# Designing a minibinder against ribosomal silencing factor RsfS

The target, bacterial RsfS: MQGKALQDFVIDKIDDLKGQDIVTLDVKGKSSITDCMIICTGTSTRHVVSIANHVVQESRAAGLIPFGVEGENVADWVVVDLGDVIVHVMQEESRQLYELEKLWG

The starting 79-residue binder: MKLVRVKIARGDEEQYITMFVMPDNKVLIKAFRGTLGLPDSIKDLNGLSYEEAIEEIIKEVKEVGDDLTIEVEESDLNQ

Computed backbone of the complex, before any changes:
């Protein structure tokens, strides 16, 4: 599973747990490492971890082993690196602080 | 900001580090996966300059063994 299908899969899994403000940033053409970054907001540390874990577990069940998962302990910004897609699950404060959409624009 | 992926390999064993280099040249290490025995202290490199983080990664790799390969891939996501 890759490309657009992976993007749609990830968005669906974020939606399953009501992740908020989902933004998809196409970085194909800017990056050879990944095609897309998906950013969403969780309402609490527990919500952020739940979304990230759901993405990880459902990806594994679909046969895609993440390259990495980081940030779960603090859970203000969890990254799930799926290769073609890098998922950012963030609390609103961290999302505003780092302004990833602005930096990638 | 740059997206950086470091691949560390020895035979069938691989370790990946995914780093974001912020506009101030500071590193946030946000993904870390592998079967090589690199210590968790590599995750404590947040806040170092990009160059310092790479040097520390190289040093830690050499402590694991001389037969490891390191490949670094960079993408500049900002224009």
């Amino acid at each position: 599973m890759q490309g657009k299908a992976l993007q749609d899969f990830v968005i669906d899994k974020i939606d399953d747990l009501k992740g908020q403000d989902i933004v998809t940033l196409d970085v194909k053409g800017k990056s050879s490492i990944t095609d897309c970054m998906i950013i969403c907001t969780g309402t609490s540390t527990r919500h952020v971890v739940s979304i990230a874990n759901h993405v990880v577990q459902e990806s594994r069940a679909a046969g895609l082993i993440p390259f990495g998962v980081e940030g779960e302990n603090v859970a203000d910004w969890v990254v799930v690196d799926l290769g073609d897609v890098i998922v950012h699950v963030m609390q609103e404060e961290s999302r505003q602080l780092y302004e990833l959409e602005k930096l990638w624009g | 900001m740059k997206l950086v992926r470091v691949k560390i390999a020895r035979g069938d064993e691989e370790q990946y580090i995914t780093m974001f280099v912020m506009p101030d040249n500071k590193v946030l290490i946000k993904a870390f996966r592998g079967t090589l025995g690199l210590p968790d202290s590599i995750k404590d490199l947040n806040g170092l300059s990009y160059e310092e983080a790479i040097e520390e990664i190289i040093k830690e790799v050499k402590e694991v063994g001389d037969d490891l390969t390191i490949e670094v891939e960079e993408s500049d996501l900002n224009q």

The site on RsfS centred on strands bearing hydrophobic Phe67, Trp77, Val79 and Ile86 and acidic Glu70 and Asp81. It also took in the target's Ile33 loop and helical Leu103 and Trp104. All structures and outcomes here were computed from predictions of the interface, not measured.

Each trial changed binder residues in the best design so far, called the reference. Only improvements were carried forward.

Trial 1. Pro23 to Glu and Phe32 to Ile left the modelled interface about the same. Position 23 lost its packing against target Leu103, while position 32 only grazed the target either way. The proline's contact appeared dispensable.

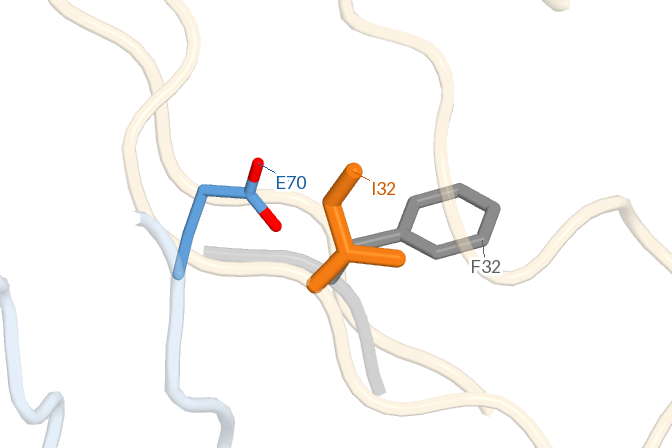
Phe32 to Ile near target Glu70, with the old side chain gray, the new one orange and the target blue. Here and below, any dashes link polar atoms that lie close in one sampled model; the description keeps to bonds found in a majority of the models.

Trial 2. With Leu3 to Val, Val4 to Ala, Lys30 to Arg and Arg33 to Phe, the modelled interface deteriorated. Leu3 had rested on target Ile33, Thr34 and Ile86, Lys30 on target Trp77 and Val79, and Arg33 on target Phe67. The variant could not be placed reliably, leaving the cause open.

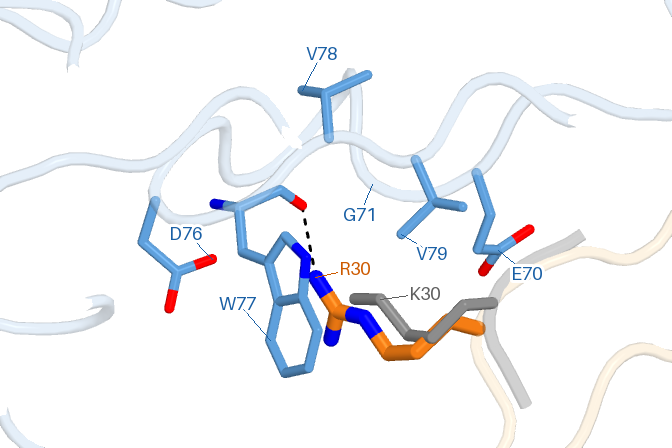
Lys30 to Arg near target Glu70, Trp77 and Val79.

Trial 3. Met1 to Phe, Arg5 to Tyr, Ala31 to Asn and Glu73 to Met made the modelled interface deteriorate. No trustworthy complex emerged, but tyrosine could not have kept Arg5's salt bridge to target Asp81, one plausible cost.

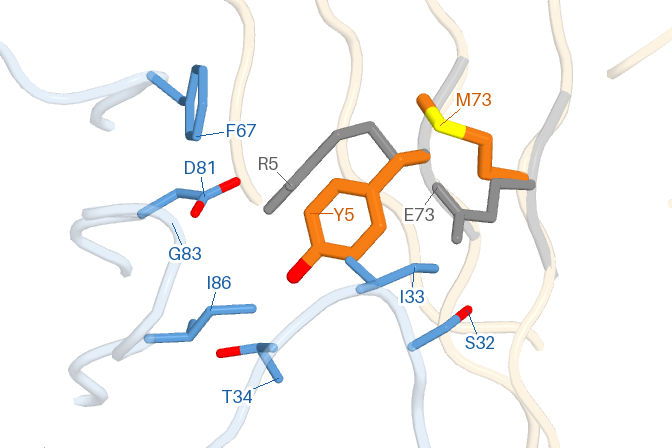
Arg5 to Tyr and Glu73 to Met, overlaid on the earlier pose near target Ser32, Ile33 and Asp81.

Trial 4. Ile29 to Arg and Ser75 to Ala improved the modelled interface, and both were kept. Where isoleucine had skimmed target Glu70, the longer arginine lay against target Glu70, Trp77 and Val79. Ala75 gave up serine's hydrogen bonds but nestled against target Ser31 and Ile33. Binder Lys30 also gained a salt bridge to target Glu70.

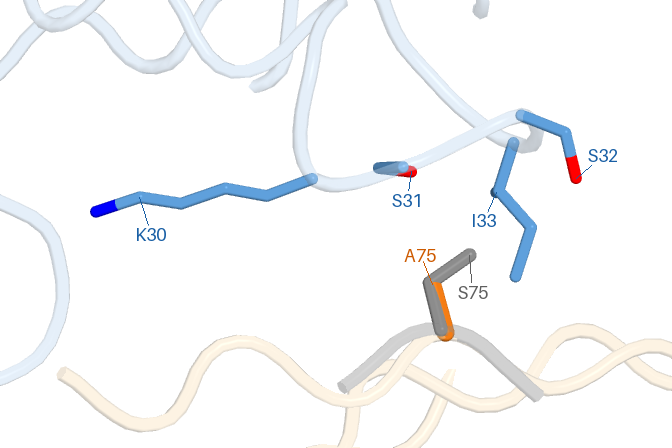
Ser75 to Ala beside target Ser31, Ser32 and Ile33.

Trial 5. After Lys30 to Val, Arg33 to Ile, Ile42 to Leu and Glu73 to Tyr, the modelled interface improved, giving a new reference. Arg33 had sat near the like charge of target Arg60. Isoleucine instead packed against target Pro66, Phe67 and Gly68 and formed a backbone hydrogen bond with Phe67, probably a better match. Binder Arg29 took over Lys30's salt bridge to target Glu70.

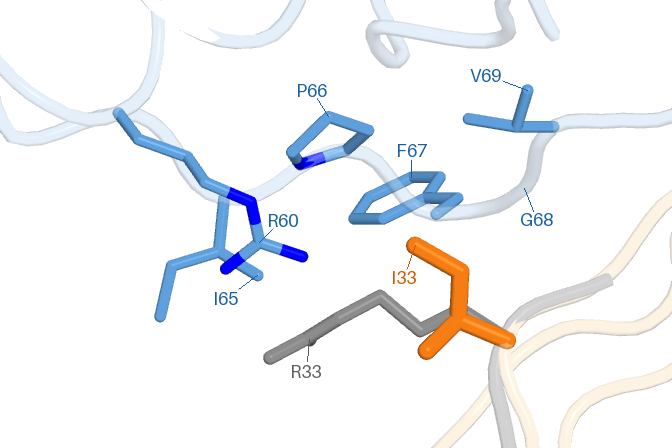
Arg33 to Ile among target Arg60, Pro66, Phe67 and Gly68.

Trial 6. Arg5 to Gln, Ala31 to Ile, Phe32 to Leu and Asp76 to Ala brought a sharp deterioration of the modelled interface. The variant's placement was uncertain. Of the four original residues, only Arg5 had made substantial contacts, so losing its charge beside target Asp81 was a possible cause.

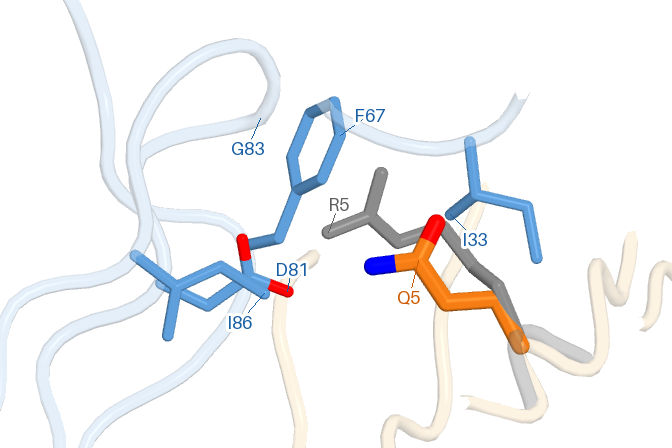
Arg5 to Gln, overlaid on the earlier pose near target Ile33, Phe67 and Asp81.

Trial 7. With Arg29 to Ile and Ile33 to Lys, the modelled interface deteriorated greatly. Although no dependable pose was found, isoleucine could not reproduce arginine's salt bridge to target Glu70, and lysine returned a positive charge to where a hydrophobic side chain had fitted against target Phe67.

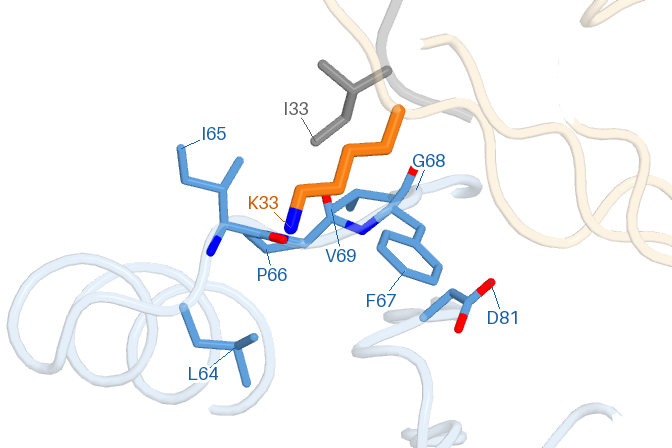
Binder Ile33 to Lys, overlaid on the earlier pose near target Pro66 and Phe67.

Trial 8. Val61 to Ala and Gln79 to Asn made no appreciable difference to the modelled interface, and neither was kept. Position 61 had no consistent contact, and position 79 merely brushed the target before and after.

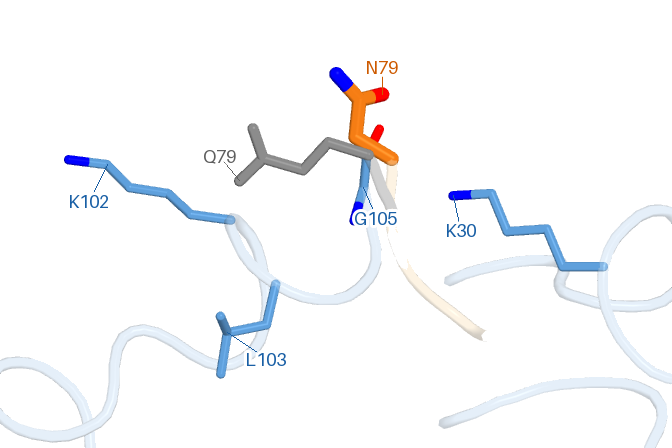
Gln79 to Asn near target Lys30 and Gly105.

Trial 9. Ala31 to Val, Lys43 to Arg, Ser49 to Pro and Gln79 to Asn improved the modelled interface and entered the reference. Valine packed against target Gly68, Val69, Glu70 and Val79, apparently filling space that alanine had left. Arg43 retained a hydrogen bond to the target's Val69 backbone and formed a salt bridge with target Glu70, while Arg29 lost its own. Pro49 and Asn79 made no lasting contacts.

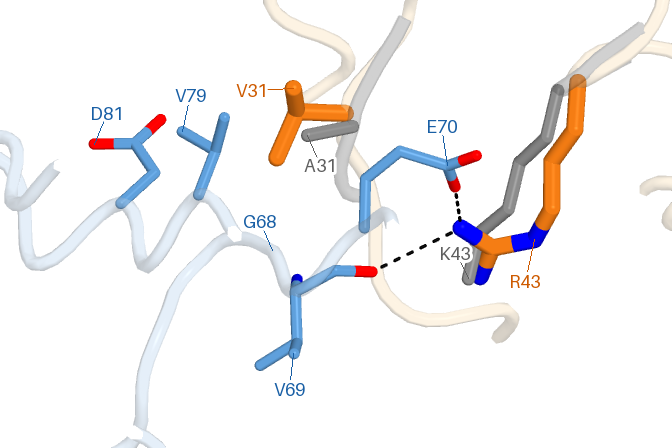
Ala31 to Val and Lys43 to Arg near target Gly68, Val69, Glu70 and Val79.

Trial 10. Following Thr35 to Lys and Tyr73 to Met, the modelled interface improved, and both were carried forward. The contacts did not explain why: position 35 had no stable partner, and methionine lay against target Ile33 just as tyrosine had.

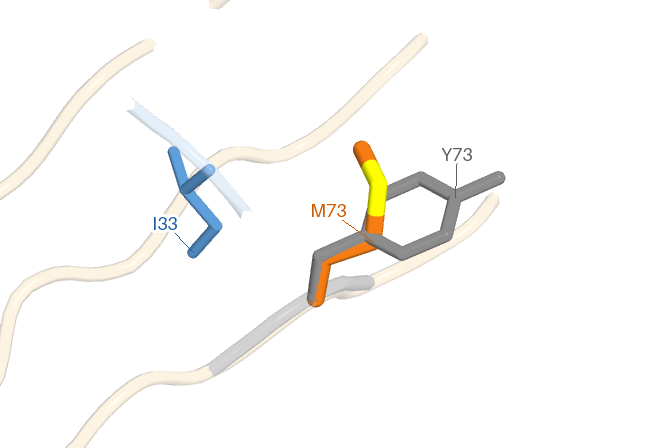
Tyr73 to Met beside target Ile33.

Trial 11. Met22 to Ala, Leu28 to Asn, Arg43 to Tyr and Asn78 to Asp made the modelled interface deteriorate severely. Alanine lost target Leu103, polar Asn28 scarcely reached target Trp77 and Tyr98, and tyrosine dropped arginine's bonds to target Val69 and Glu70. Any of these losses could have mattered.

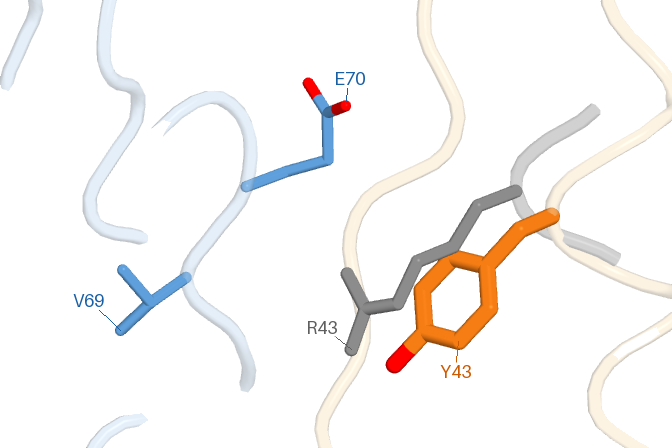
Arg43 to Tyr near target Val69 and Glu70.

Trial 12. With Arg5 to Tyr and Tyr16 to Lys, the modelled interface deteriorated sharply. Tyr5 still touched target Ile33 but lost the hydrogen bond to its backbone, the packing against target Phe67 and the salt bridge to target Asp81. Lys16 made its own bridge to Asp81, suggesting that charge pairing alone could not replace the original arrangement.

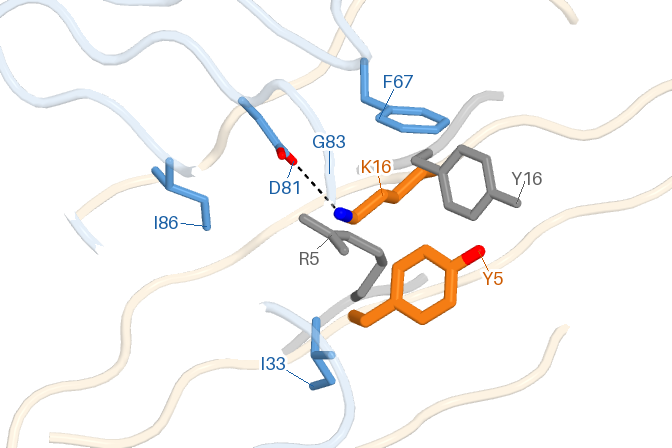
Arg5 to Tyr and Tyr16 to Lys near target Ile33, Phe67 and Asp81.

Trial 13. Arg5 to Lys, Arg29 to Tyr, Ile33 to Leu and Ala75 to Phe produced a large deterioration in the modelled interface. No reliable structure showed why. Lysine offers fewer hydrogen-bonding options than arginine, and phenylalanine may have crowded target Ser31 and Ile33, but all four positions had been in contact.

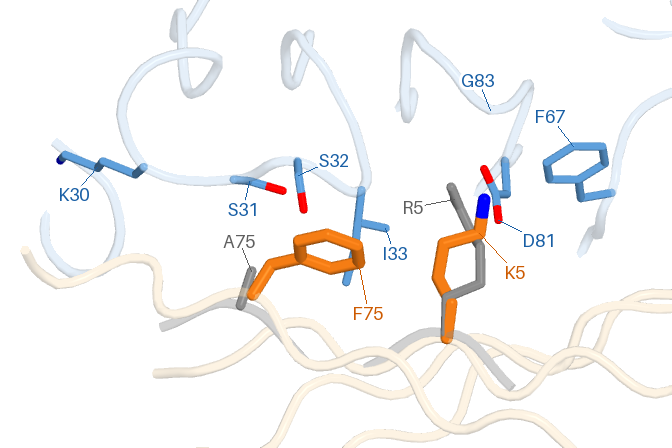
Arg5 to Lys and Ala75 to Phe, overlaid on the earlier pose near target Ser31, Ile33 and Asp81.

Trial 14. After Leu3 to Val, Val31 to Ala, Leu77 to Thr and Asn79 to Asp, the modelled interface deteriorated greatly. Val3 traded target Thr34 for Trp104, Ala31 held only target Gly68, and Thr77 lost leucine's packing against target Lys30 and Trp104. Shrinking three hydrophobic side chains probably loosened the fit.

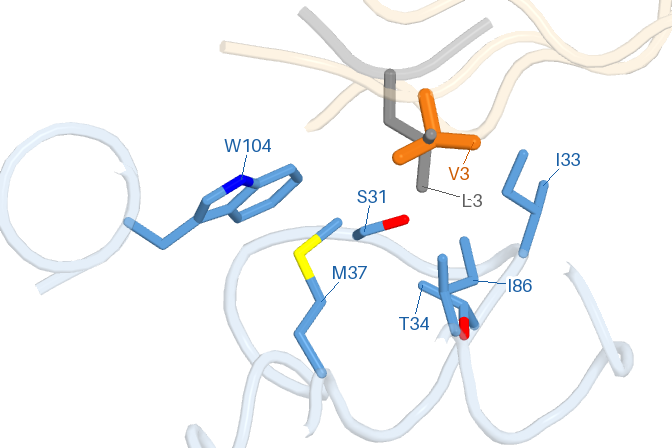
Leu3 to Val among target Ile33, Thr34, Ile86 and Trp104.

Trial 15. Leu3 to Met and Asn79 to Thr caused the modelled interface to deteriorate steeply. Methionine kept target Ile33 and Thr34 but exchanged Ile86 for Met37, while binder position 79 stayed marginal. Leucine's shape may suit this spot better, though so modest a shift hardly explained the size of the effect.

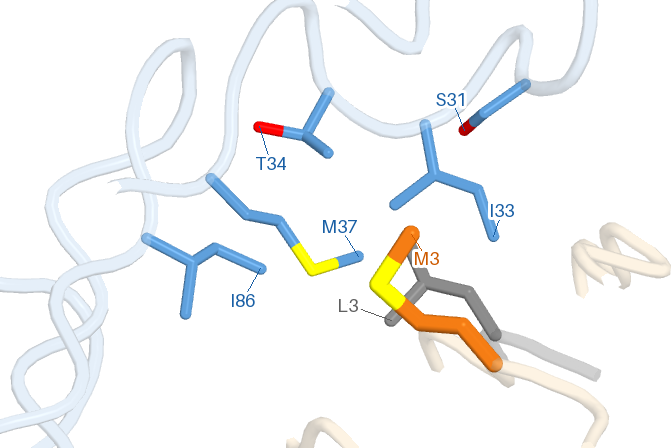
Leu3 to Met among target Ile33, Thr34, Met37 and Ile86.

Trial 16. With Ile33 to Val, Met73 to Pro, Asp76 to Glu and Asn79 to His, the modelled interface deteriorated severely. Valine kept the backbone bond but no longer reached target Pro66 or Val69. Proline, generally a poor fit for strands, lost contact with target Ile33. Binder Phe20 also came away from target Met37, Ile86 and Trp104, suggesting a wider disturbance.

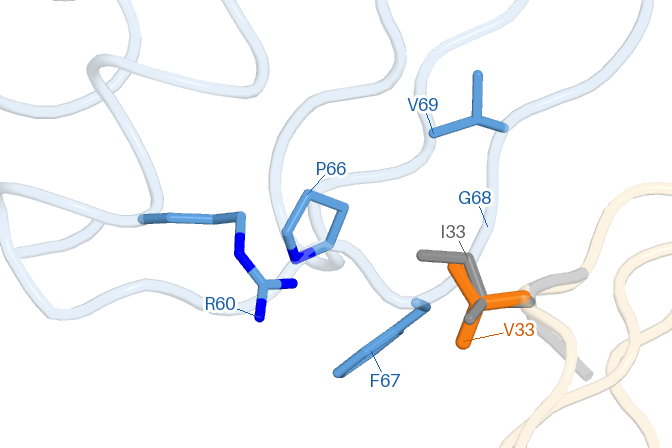
Binder Ile33 to Val near target Pro66, Phe67, Gly68 and Val69.

Trial 17. Phe20 to Met and Leu28 to Val made the modelled interface deteriorate. Methionine kept target His88 and gained Trp77 but lost Met37, Ile86 and Trp104, and valine fell short of target Tyr98. Both replacements were hydrophobic, so size and shape seemed to matter too.

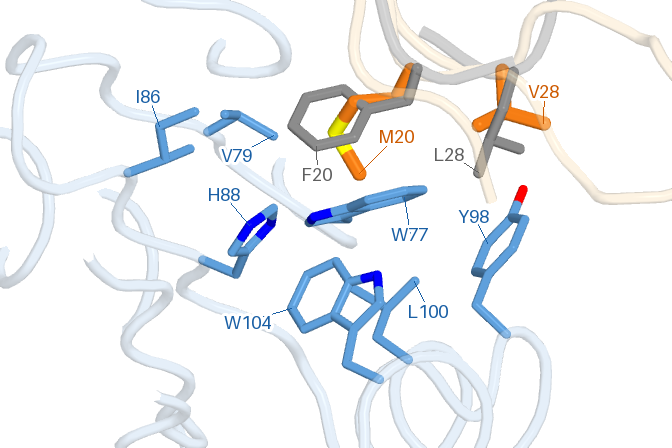
Phe20 to Met and Leu28 to Val near target Trp77, His88, Tyr98 and Trp104.

Trial 18. Met1 to Trp, Arg29 to Ala, Phe32 to Leu and Asp76 to Gln led to a major deterioration of the modelled interface. Alanine lost arginine's hydrogen bonds to the target backbone at Glu70 and Trp77, along with its packing on Trp77. Trp1 kept target Leu103 but lost Trp104. These looked likelier causes than the glancing contacts at the other two positions.

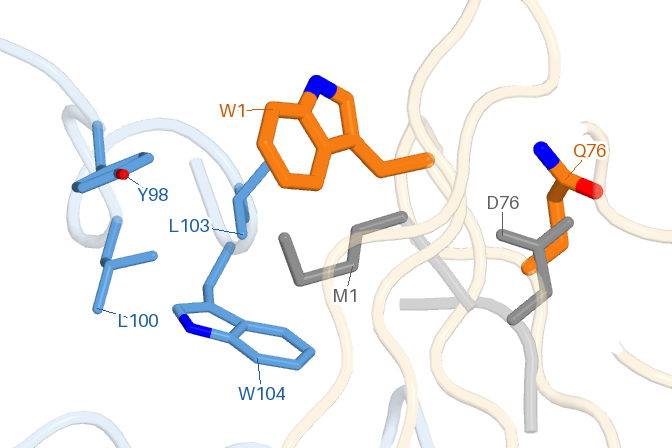
Met1 to Trp and Asp76 to Gln, with target Leu100, Leu103 and Trp104.

The best design came from trial 10, with a modelled interface greatly improved over the start. It carried Ile29 to Arg, Lys30 to Val, Ala31 to Val, Arg33 to Ile, Thr35 to Lys, Ile42 to Leu, Lys43 to Arg, Ser49 to Pro, Glu73 to Met, Ser75 to Ala and Gln79 to Asn.

Its sequence: MKLVRVKIARGDEEQYITMFVMPDNKVLRVVFIGKLGLPDSLRDLNGLPYEEAIEEIIKEVKEVGDDLTIEVMEADLNN

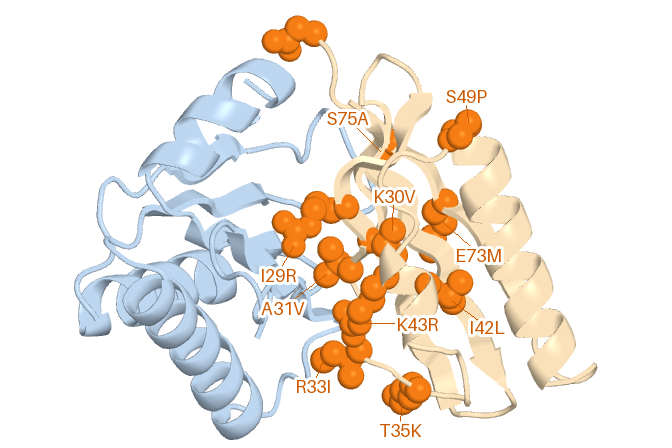
The final complex, with the target pale blue, the binder pale orange and side chains that differ from the start as orange spheres.

Because changes always came in groups, the preferences of single positions remain inferences. The predictions favor closely fitted hydrophobic side chains: Leu3 against target Ile33, Thr34 and Ile86; Phe20 against target Met37, Ile86, His88 and Trp104; Leu28 against target Trp77 and Tyr98; and binder Val31 and Ile33 along target Pro66 to Glu70. Binder Met1, Met22 and Leu77 cover target Leu103 and Trp104, while Met73 and a small Ala75 meet the target's Ile33 loop.

They also favor binder arginines that combine packing with polar bonds: Arg5 paired with target Asp81, Arg43 with target Glu70, and Arg29 reaching the target backbone. For predicted binding, the things to avoid are replacing those arginines, shortening or reshaping the fitted hydrophobic residues, and giving the binder a positive charge at position 33 or a proline in the strand at 73.